The surface this nanobody covered on Protein C10, a target from Coccoidea, was mostly helical. Leucine, valine and tyrosine side chains lay there among polar and charged ones, with a stretch of loop near the start of the chain.

The target sequence, which may be a single domain of the protein: MESNHLQTPEYQVSVILLQILEKLKEEPAASKLKSAKVLAGNDSMRIMQYVLPIVMQVQMEVLKINGYEDTRESLMKFTQLVKDLEERDTAIKNLHDVLKSHYLPHVTVYHDKGSSLTLYD

The starting nanobody: EVQLQESGGGLVQAGGSLRLSCAASGRTSSIFSMGWFRQAPGKEREFVAEIFWVVNYTYYADSVKGRFTISRDNAKNTVYLQMNSLKPEDTAVYYCAATLRSNYNERYWGQGTQVTVSS

Backbone model:
């Protein structure tokens, strides 16, 4: 039996978020995101319209790999779990902010606390 | 399809330091994370530390936080565990582990390296 630390919701959520971020950097999602950003330009509503569905699809695919149902309801439950945990877990908050930055480009401005997360190449 | 080789274990006095290394070979381009687990005699294997490739994210067990530091060498597919302020309860076989992007649910294991901390 592996360490009980690996069974905590904090670890499990962190790993799922990391898997989502990895998948968003891989093909085909990376190219789809690039194309969607070109189509949206600088319009925040178009970014939500064109970019967010791609991010949601990747999230649902990763959730399925991790034993969740591949449904919008499952994604909503996972997102609420992330929100609950990030109130007491700074690492989860930082990972979630990186994820949101794909479709909310000014998220780091809302979290101006003298530090910010930058996506690695 | 990934092979892991640990090194750096040994005997050290309490309060001392050791640095473990783990070199990965084989299909290393698929690495998602690498980390360290440990197992003391008669106990279950427990998580120690992990480092992820995608955003340079590190994660530690509470029992080692502030004393141990995991790091990686991008050029060598190698991770290190710097162990400071060692205690007798850190005595264990330390195993390197890796996860791959091809199957996040499986870990590949090294053979282990013995760390013994004497009082």
């Amino acid at each position: 039996m592996e360490s009980n630390h690996l069974q905590t919701p904090e670890y499990q959520v962190s790993v799922i978020l990391l898997q989502i971020l990895e998948k968003l950097k891989e093909e085909p999602a990376a190219s789809k995101l690039k194309s969607a950003k070109v189509l949206a330009g600088n319009d925040s509503m178009r970014i939500m319209q064109y970019v967010l569905p791609i991010v949601m699809q990747v999230q649902m695919e990763v959730l399925k790999i991790n034993g969740y149902e591949d449904t919008r309801e499952s994604l909503m439950k996972f997102t609420q779990l992330v929100k609950d945990l990030e109130e007491r877990d700074t690492a989860i908050k930082n990972l979630h902010d990186v994820l949101k930055s794909h479709y909310l480009p000014h998220v780091t401005v809302y979290h101006d606390k003298g530090s910010s997360l930058t996506l690695y190449d | 399809e990934v092979q892991l080789q640990e090194s750096g274990g040994g005997l050290v006095q309490a309060g001392g330091s050791l640095r473990l290394s783990c070199a990965a070979s084989g299909r290393t381009s698929s690495i998602f994370s690498m980390g360290w687990f440990r197992q003391a005699p008669g106990k279950e294997r427990e998580f120690v530390a992990e480092i992820f490739w995608v955003v340079n994210y590190t994660y530690y067990a509470d029992s080692v936080k502030g004393r141990f530091t995991i790091s990686r060498d991008n050029a060598k597919n190698t991770v290190y565990l710097q162990m400071n302020s060692l205690k007798p309860e850190d005595t264990a076989v330390y195993y390197c582990a890796a996860t791959l992007r091809s199957n996040y649910n499986e870990r590949y294991w090294g053979q282990g390296t013995q760390v013994t901390v004497s009082s």

Residues are numbered sequentially along each chain, without an antibody numbering scheme. Every structure and outcome here was computed, with no experimental measurement behind it. A script chose the changes and applied them to the running best, and each change named below is on the binder.

The first round made Y57H and Y104R. In CDR2, Y57 had rested against the target's L18, A91 and L95, while Y104 in CDR3 lay on its Q19. Evaluating the pair suggested poorer binding, so the starting design remained the running best. R104 reached the target's V15 and hydrogen-bonded to Q19 and N66, but H57 kept only L18. The new polar bonds may not have made up for the lost nonpolar packing.

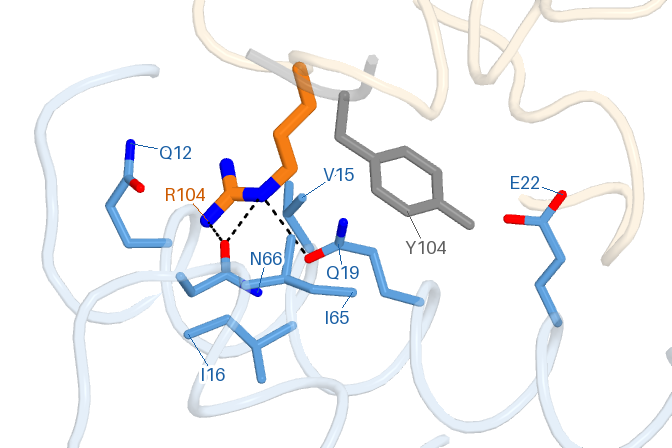
Y104R beside the target's V15, Q19 and N66, with the old side chain in gray, the new one in orange and target residues in blue. Here and below, any dashes link polar atoms that lie close in one sampled model; the text counts only contacts that most of the models share.

Round two combined F52L with Y104H. F52 in CDR2 had covered the target's V15 and L18, and Y104 its Q19. As a result of these changes, predicted affinity fell sharply. The variant had no reliable placement on the target, so its contacts could not be read. Leucine may have been a poor substitute for a broad ring on that nonpolar patch.

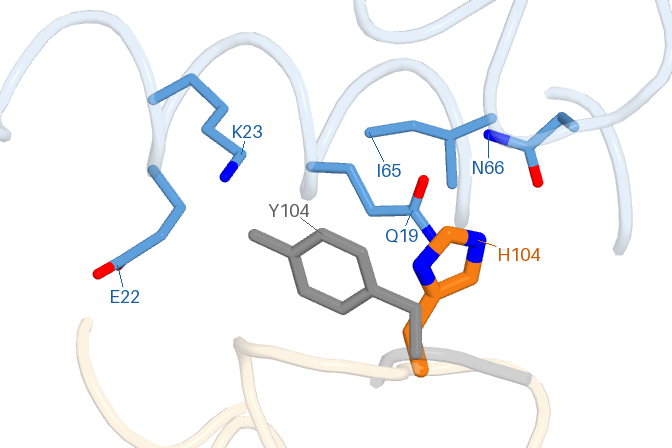
Y104H laid onto the earlier design's pose, near the target's Q19, K23 and I65.

Round three changed CDR2 with E50L, V54Y and V55M. E50 had hydrogen-bonded to the target's Y11, V54 sat against L18, L21 and E22, and V55 only grazed L18, L21, L95 and Y120. Once these were introduced, the modelled interaction weakened greatly, leaving no trustworthy binding geometry. Leucine could not supply the hydrogen bond, and tyrosine may have crowded the space that valine filled.

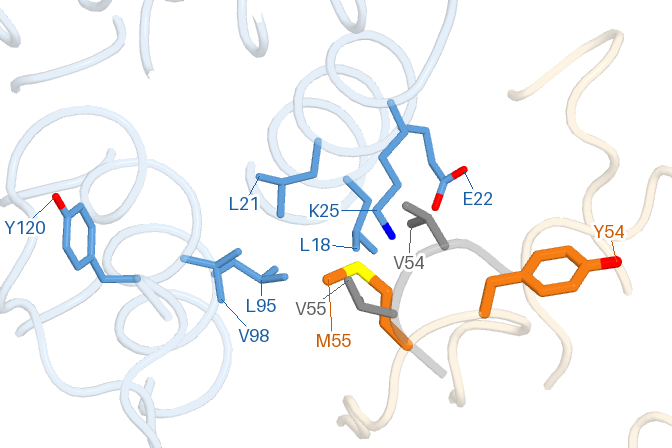
V55M and V54Y near the target's L18, L21, E22 and L95.

In round four, Y57D and Y59T replaced the CDR2 tyrosines that lay on the target's L18, A91 and L95 and on its H5 and Y11, respectively. With both acquired, the complex was expected to be far less stable, and its arrangement was uncertain. Both new side chains were much smaller, and aspartate would probably have put a charge against leucines.

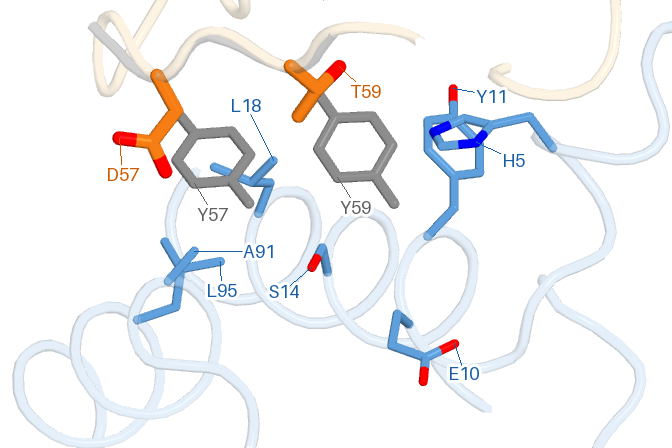
Y57D and Y59T laid onto the earlier design's pose, near the target's H5, Y11, L18 and L95.

Round five paired F32M with V54H. F32 in CDR1 had spanned the target's L18, Q19 and E22, while V54 met L18, L21 and E22. For this variant, predicted binding deteriorated badly, and no convincing pose emerged. Both residues had bordered the same leucine, so losing a flat ring and adding a polar one may have disturbed the packing from either side.

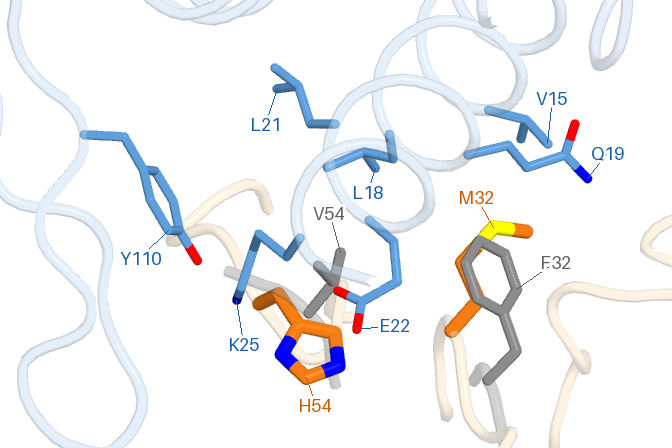
F32M and V54H around the target's L18, Q19, L21 and E22.

Round six brought F32W and Y59R, replacing the ring on the target's L18, Q19 and E22 and the ring on its H5 and Y11. For this binder, the combination was predicted to hinder binding severely. With no dependable structure, the effects of a larger ring at 32 and a flexible, charged chain at 59 could not be separated.

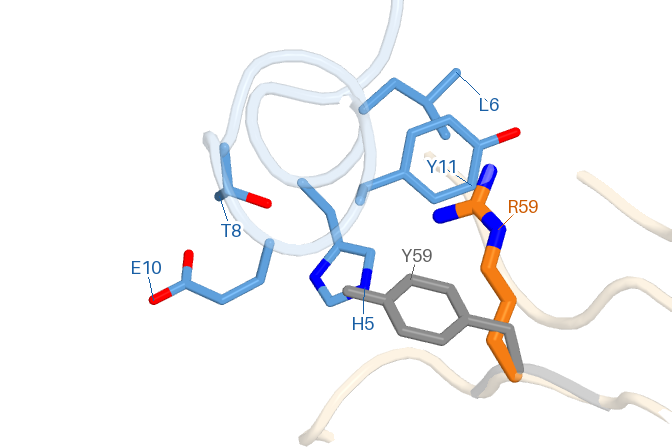
Y59R laid onto the earlier design's pose, beside the target's H5, E10 and Y11.

Round seven made F32D and R107P. F32 had lain across the target's L18, Q19 and E22, and R107 in CDR3 hydrogen-bonded to its Y11. The calculation suggested much poorer binding and gave no credible docking. Aspartate may have been repelled by the target's E22, while proline could not donate a hydrogen bond and might have bent the loop.

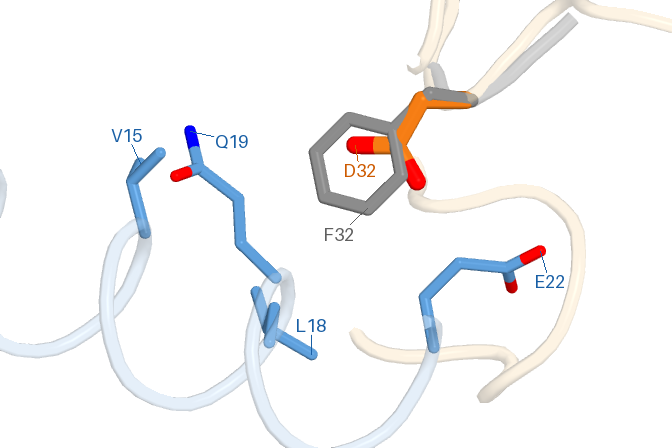
F32D laid onto the earlier design's pose, facing the target's L18, Q19 and E22.

Round eight joined M34V to V55E. M34 in CDR1 had no steady contact with the target, and V55 merely brushed its L18, L21, L95 and Y120. As a result of the pair, predicted affinity rose greatly, and this became the running best. E55 formed a salt bridge with the target's K25, plausibly putting an underused position to work. V34 still made no steady contact, though it could have helped by adjusting the nanobody's own packing.

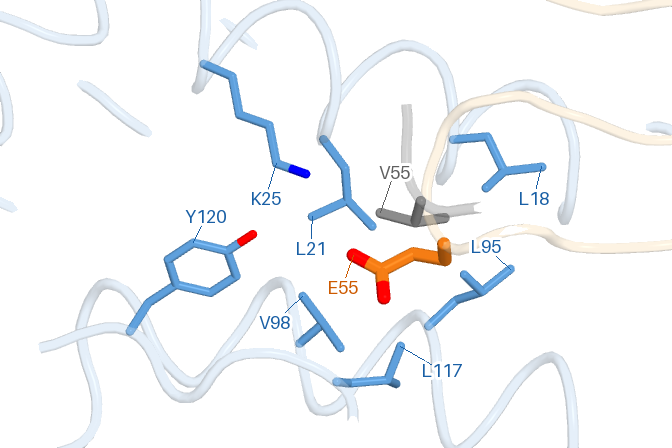
V55E near the target's L21, K25 and L95.

Round nine made E55L, R101K and Y104F. E55 had paired with the target's K25, R101 in CDR3 formed salt bridges with E22 and E26, and Y104 touched Q19. Once all three were introduced, the modelled interaction strengthened, and they were carried forward. L55 traded the salt bridge for packing against the target's H111, K101 kept only the bridge to E22, and F104 spread across Q19, K23 and I65. The binder's Y59 also gained packing and a hydrogen bond with the target's S14. Without a hydroxyl, the ring at 104 may have settled more easily against isoleucine and the lysine's hydrocarbon stem.

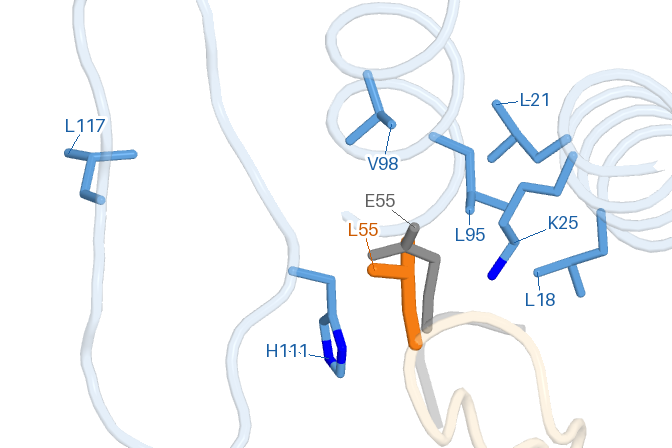
E55L among the target's L21, K25, V98 and H111.

Round ten applied L55A and F104Y, where L55 had leaned on the target's H111 and F104 on Q19, K23 and I65. With these substitutions, the complex was expected to be less stable. The binder shifted, A55 met the target's L117, Y104 retained only Q19, and the binder's Y59 let go of S14. That fitted the idea that a hydroxyl at 104 limited packing, although shrinking 55 could also have mattered.

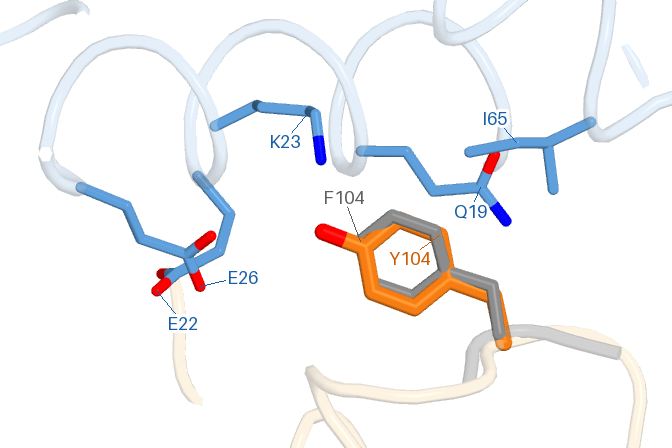
F104Y beside the target's Q19, K23 and I65.

Round eleven combined F32W, Y59M and F104R. F32 had covered the target's L18, Q19 and E22, Y59 hydrogen-bonded to S14, and F104 touched Q19, K23 and I65. For this variant, predicted binding declined. W32 added the target's V15 and a hydrogen bond to E22, but M59 only packed on Y11 and S14, and R104 kept just Q19. The binder's V54 and K101 also lost packing on L21 and E22, respectively. Tryptophan's gains seemed to be outweighed by losses around it.

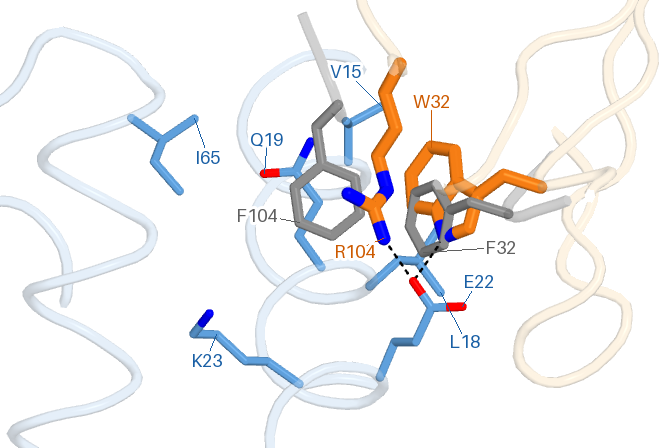
F32W and F104R along the target's V15, L18, Q19, E22 and I65.

Round twelve made I51L, Y57H and K101R. I51 in CDR2 had no steady target contact, Y57 lay on the target's L18, A91 and L95 with a hydrogen bond to N94, and K101 paired with E22. For this binder, the set was predicted to be roughly neutral, and the running best stood. L51 remained out of contact, H57 held L18 and L95 but lost A91 and N94, and R101 regained the bridge to E26. Gains and losses may have cancelled.

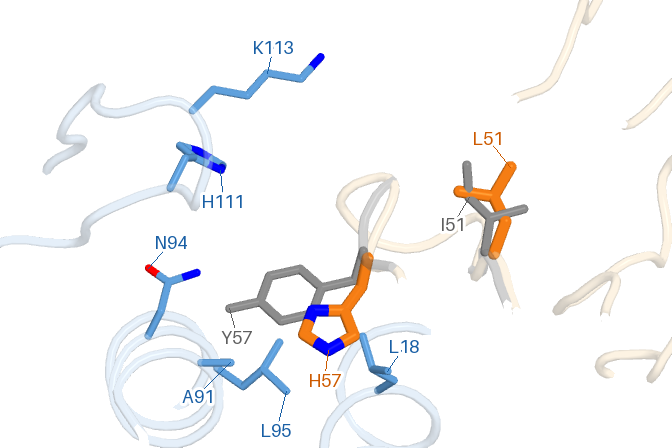
Y57H and I51L, shown with the target's L18, A91, N94 and L95.

Round thirteen introduced L55Q, K101H and F104N. L55 had met the target's H111, K101 its E22, and F104 its Q19, K23 and I65. Assessing the trio suggested much poorer binding. In a shifted pose, Q55 hardly reached the target's V98, H101 hydrogen-bonded to E26, and N104 held only Q19, now with a hydrogen bond. These largely uncharged polar groups apparently could not replace a salt bridge and the nonpolar packing.

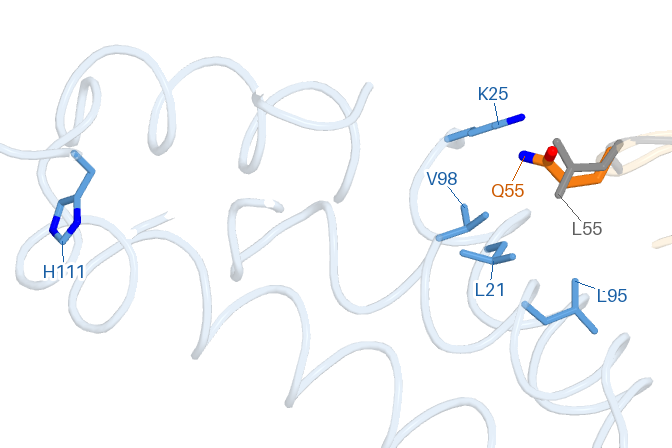
L55Q near the target's L95, V98 and H111.

Round fourteen made V54L and F104L. V54 had fitted against the target's L18, L21 and E22, and F104 against Q19, K23 and I65. As a result of the two leucines, computed affinity dropped steeply. The binder moved, L54 lost E22, L104 lost I65, and framework residue F37 came off the target's L6. Since both changes preserved nonpolar character, shape probably mattered at one or both positions.

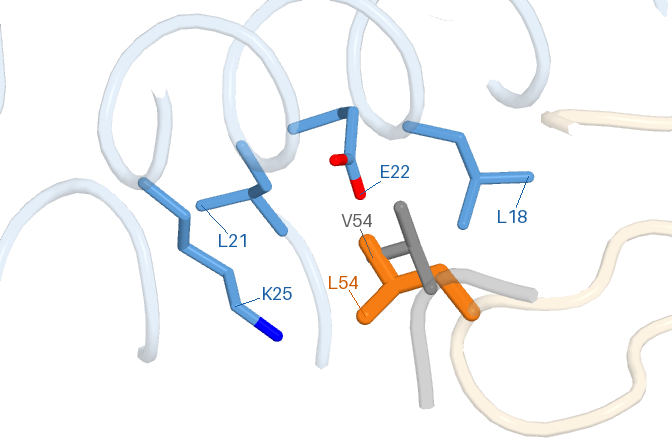
V54L beside the target's L18, L21 and E22.

Round fifteen paired F32L with R107I. F32 had rested on the target's L18, Q19 and E22, and R107 hydrogen-bonded to its Y11. Once both were introduced, the predicted interaction weakened drastically, and the binder could not be placed with confidence. Leucine offered less flat surface and isoleucine no side-chain hydrogen bond, so either could have been responsible.

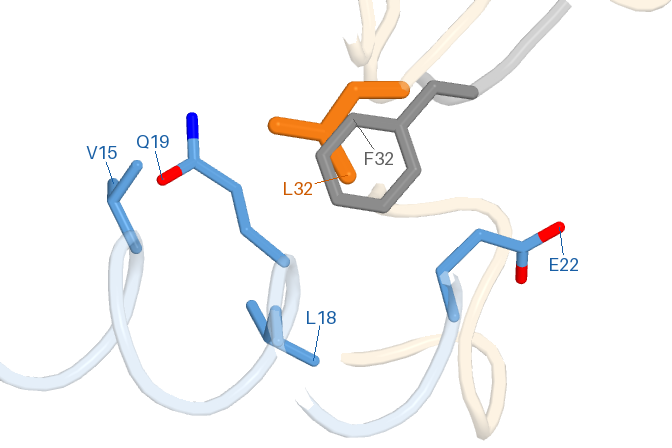
F32L near the target's V15, L18, Q19 and E22.

Round sixteen made E50D, Y59R and F104Y. E50 had hydrogen-bonded to the target's Y11 and Y59 to its S14, while F104 covered Q19, K23 and I65. With all three, the complex was expected to be far less stable. D50 and R59 preserved those hydrogen bonds, and R59 packed on Y11 instead of S14, but Y104 again held only Q19. The contacts did not fully explain so large a drop.

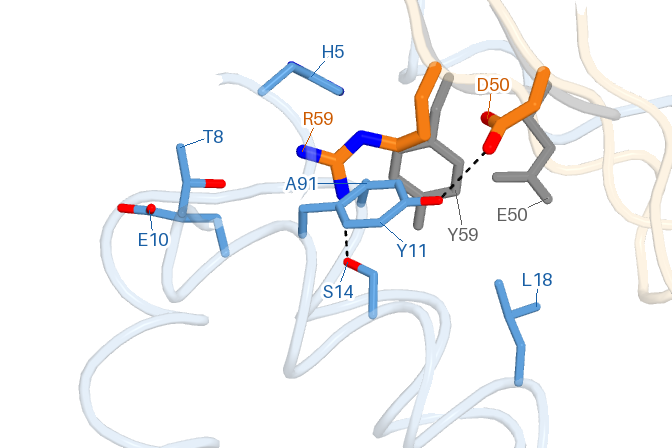
Y59R and E50D near the target's E10, Y11 and S14.

Round seventeen combined Y57F with E106K. Y57 had lain on the target's L18, A91 and L95 and hydrogen-bonded to N94, while E106 in CDR3 made no steady contact. For this variant, predicted binding improved, making it the running best. F57 gave up the hydrogen bond, kept the packing and added the target's S14, which the binder's Y59 released. A plain ring may have suited this largely nonpolar patch. K106 also lacked steady contacts, but its reversed charge could have contributed from a distance.

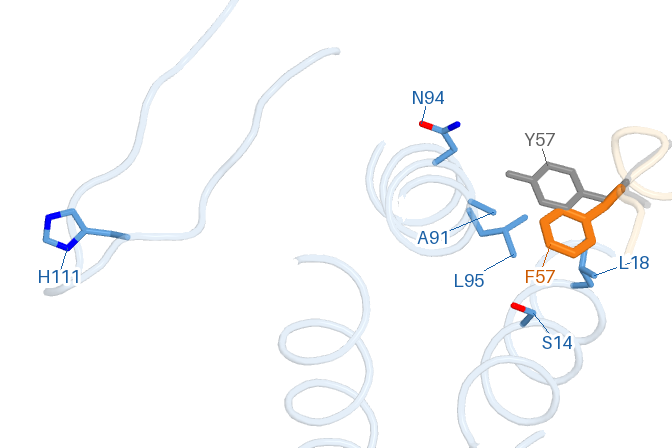
Y57F among the target's S14, L18, A91, N94 and L95.

Round eighteen made V54K and F104Y. V54 had touched the target's L18, L21 and E22, and F104 its Q19, K23 and I65. For this binder, the pair was predicted to hinder binding heavily. K54 kept only E22, Y104 lost K23, and the binder's F57 slipped off S14. Its L55 gained the target's L18 and K25, and its K101 bridged to E26, but these evidently did not compensate. A long, charged chain at 54 probably matched the leucines poorly.

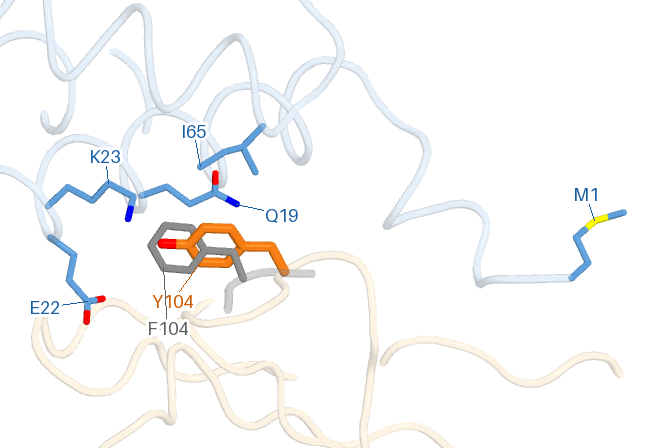
F104Y beside the target's Q19, K23 and I65.

The overall best was the design from round seventeen, carrying M34V, V55L, Y57F, R101K, Y104F and E106K. It had a confidently modelled interface and was predicted to bind far better than the start.

Its sequence: EVQLQESGGGLVQAGGSLRLSCAASGRTSSIFSVGWFRQAPGKEREFVAEIFWVLNFTYYADSVKGRFTISRDNAKNTVYLQMNSLKPEDTAVYYCAATLKSNFNKRYWGQGTQVTVSS

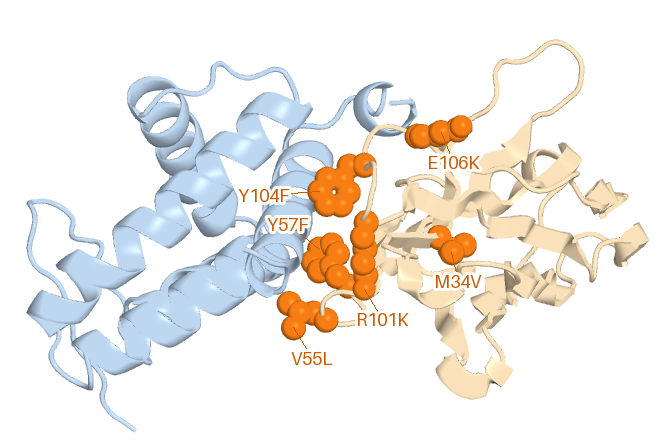
The whole final complex, with the target in pale blue, the binder in pale orange and side chains that differ from the start as orange spheres.

On this target, the predictions favored nonpolar packing around L18, supplied by the binder's F32, F52, F57 and compact V54. They also favored phenylalanine at binder position 104, against the target's Q19, K23 and I65, and lysine or arginine at 101, facing E22. Around the target's Y11, the preferred design kept F47 and Y59 for packing and E50 for a hydrogen bond, with Y59 also bonding to the target's T8 and the backbone of Y11. Binder position 55 was more accommodating, with both glutamate and leucine appearing in improved designs.

The predictions argued against bigger or polar side chains at 54, replacing the rings at 32, 52 or 59, removing R107, putting an acid at 57, and exchanging F104 even for tyrosine or leucine. Every round made several changes at once, so these preferences remained inferences, best supported where the same pattern recurred.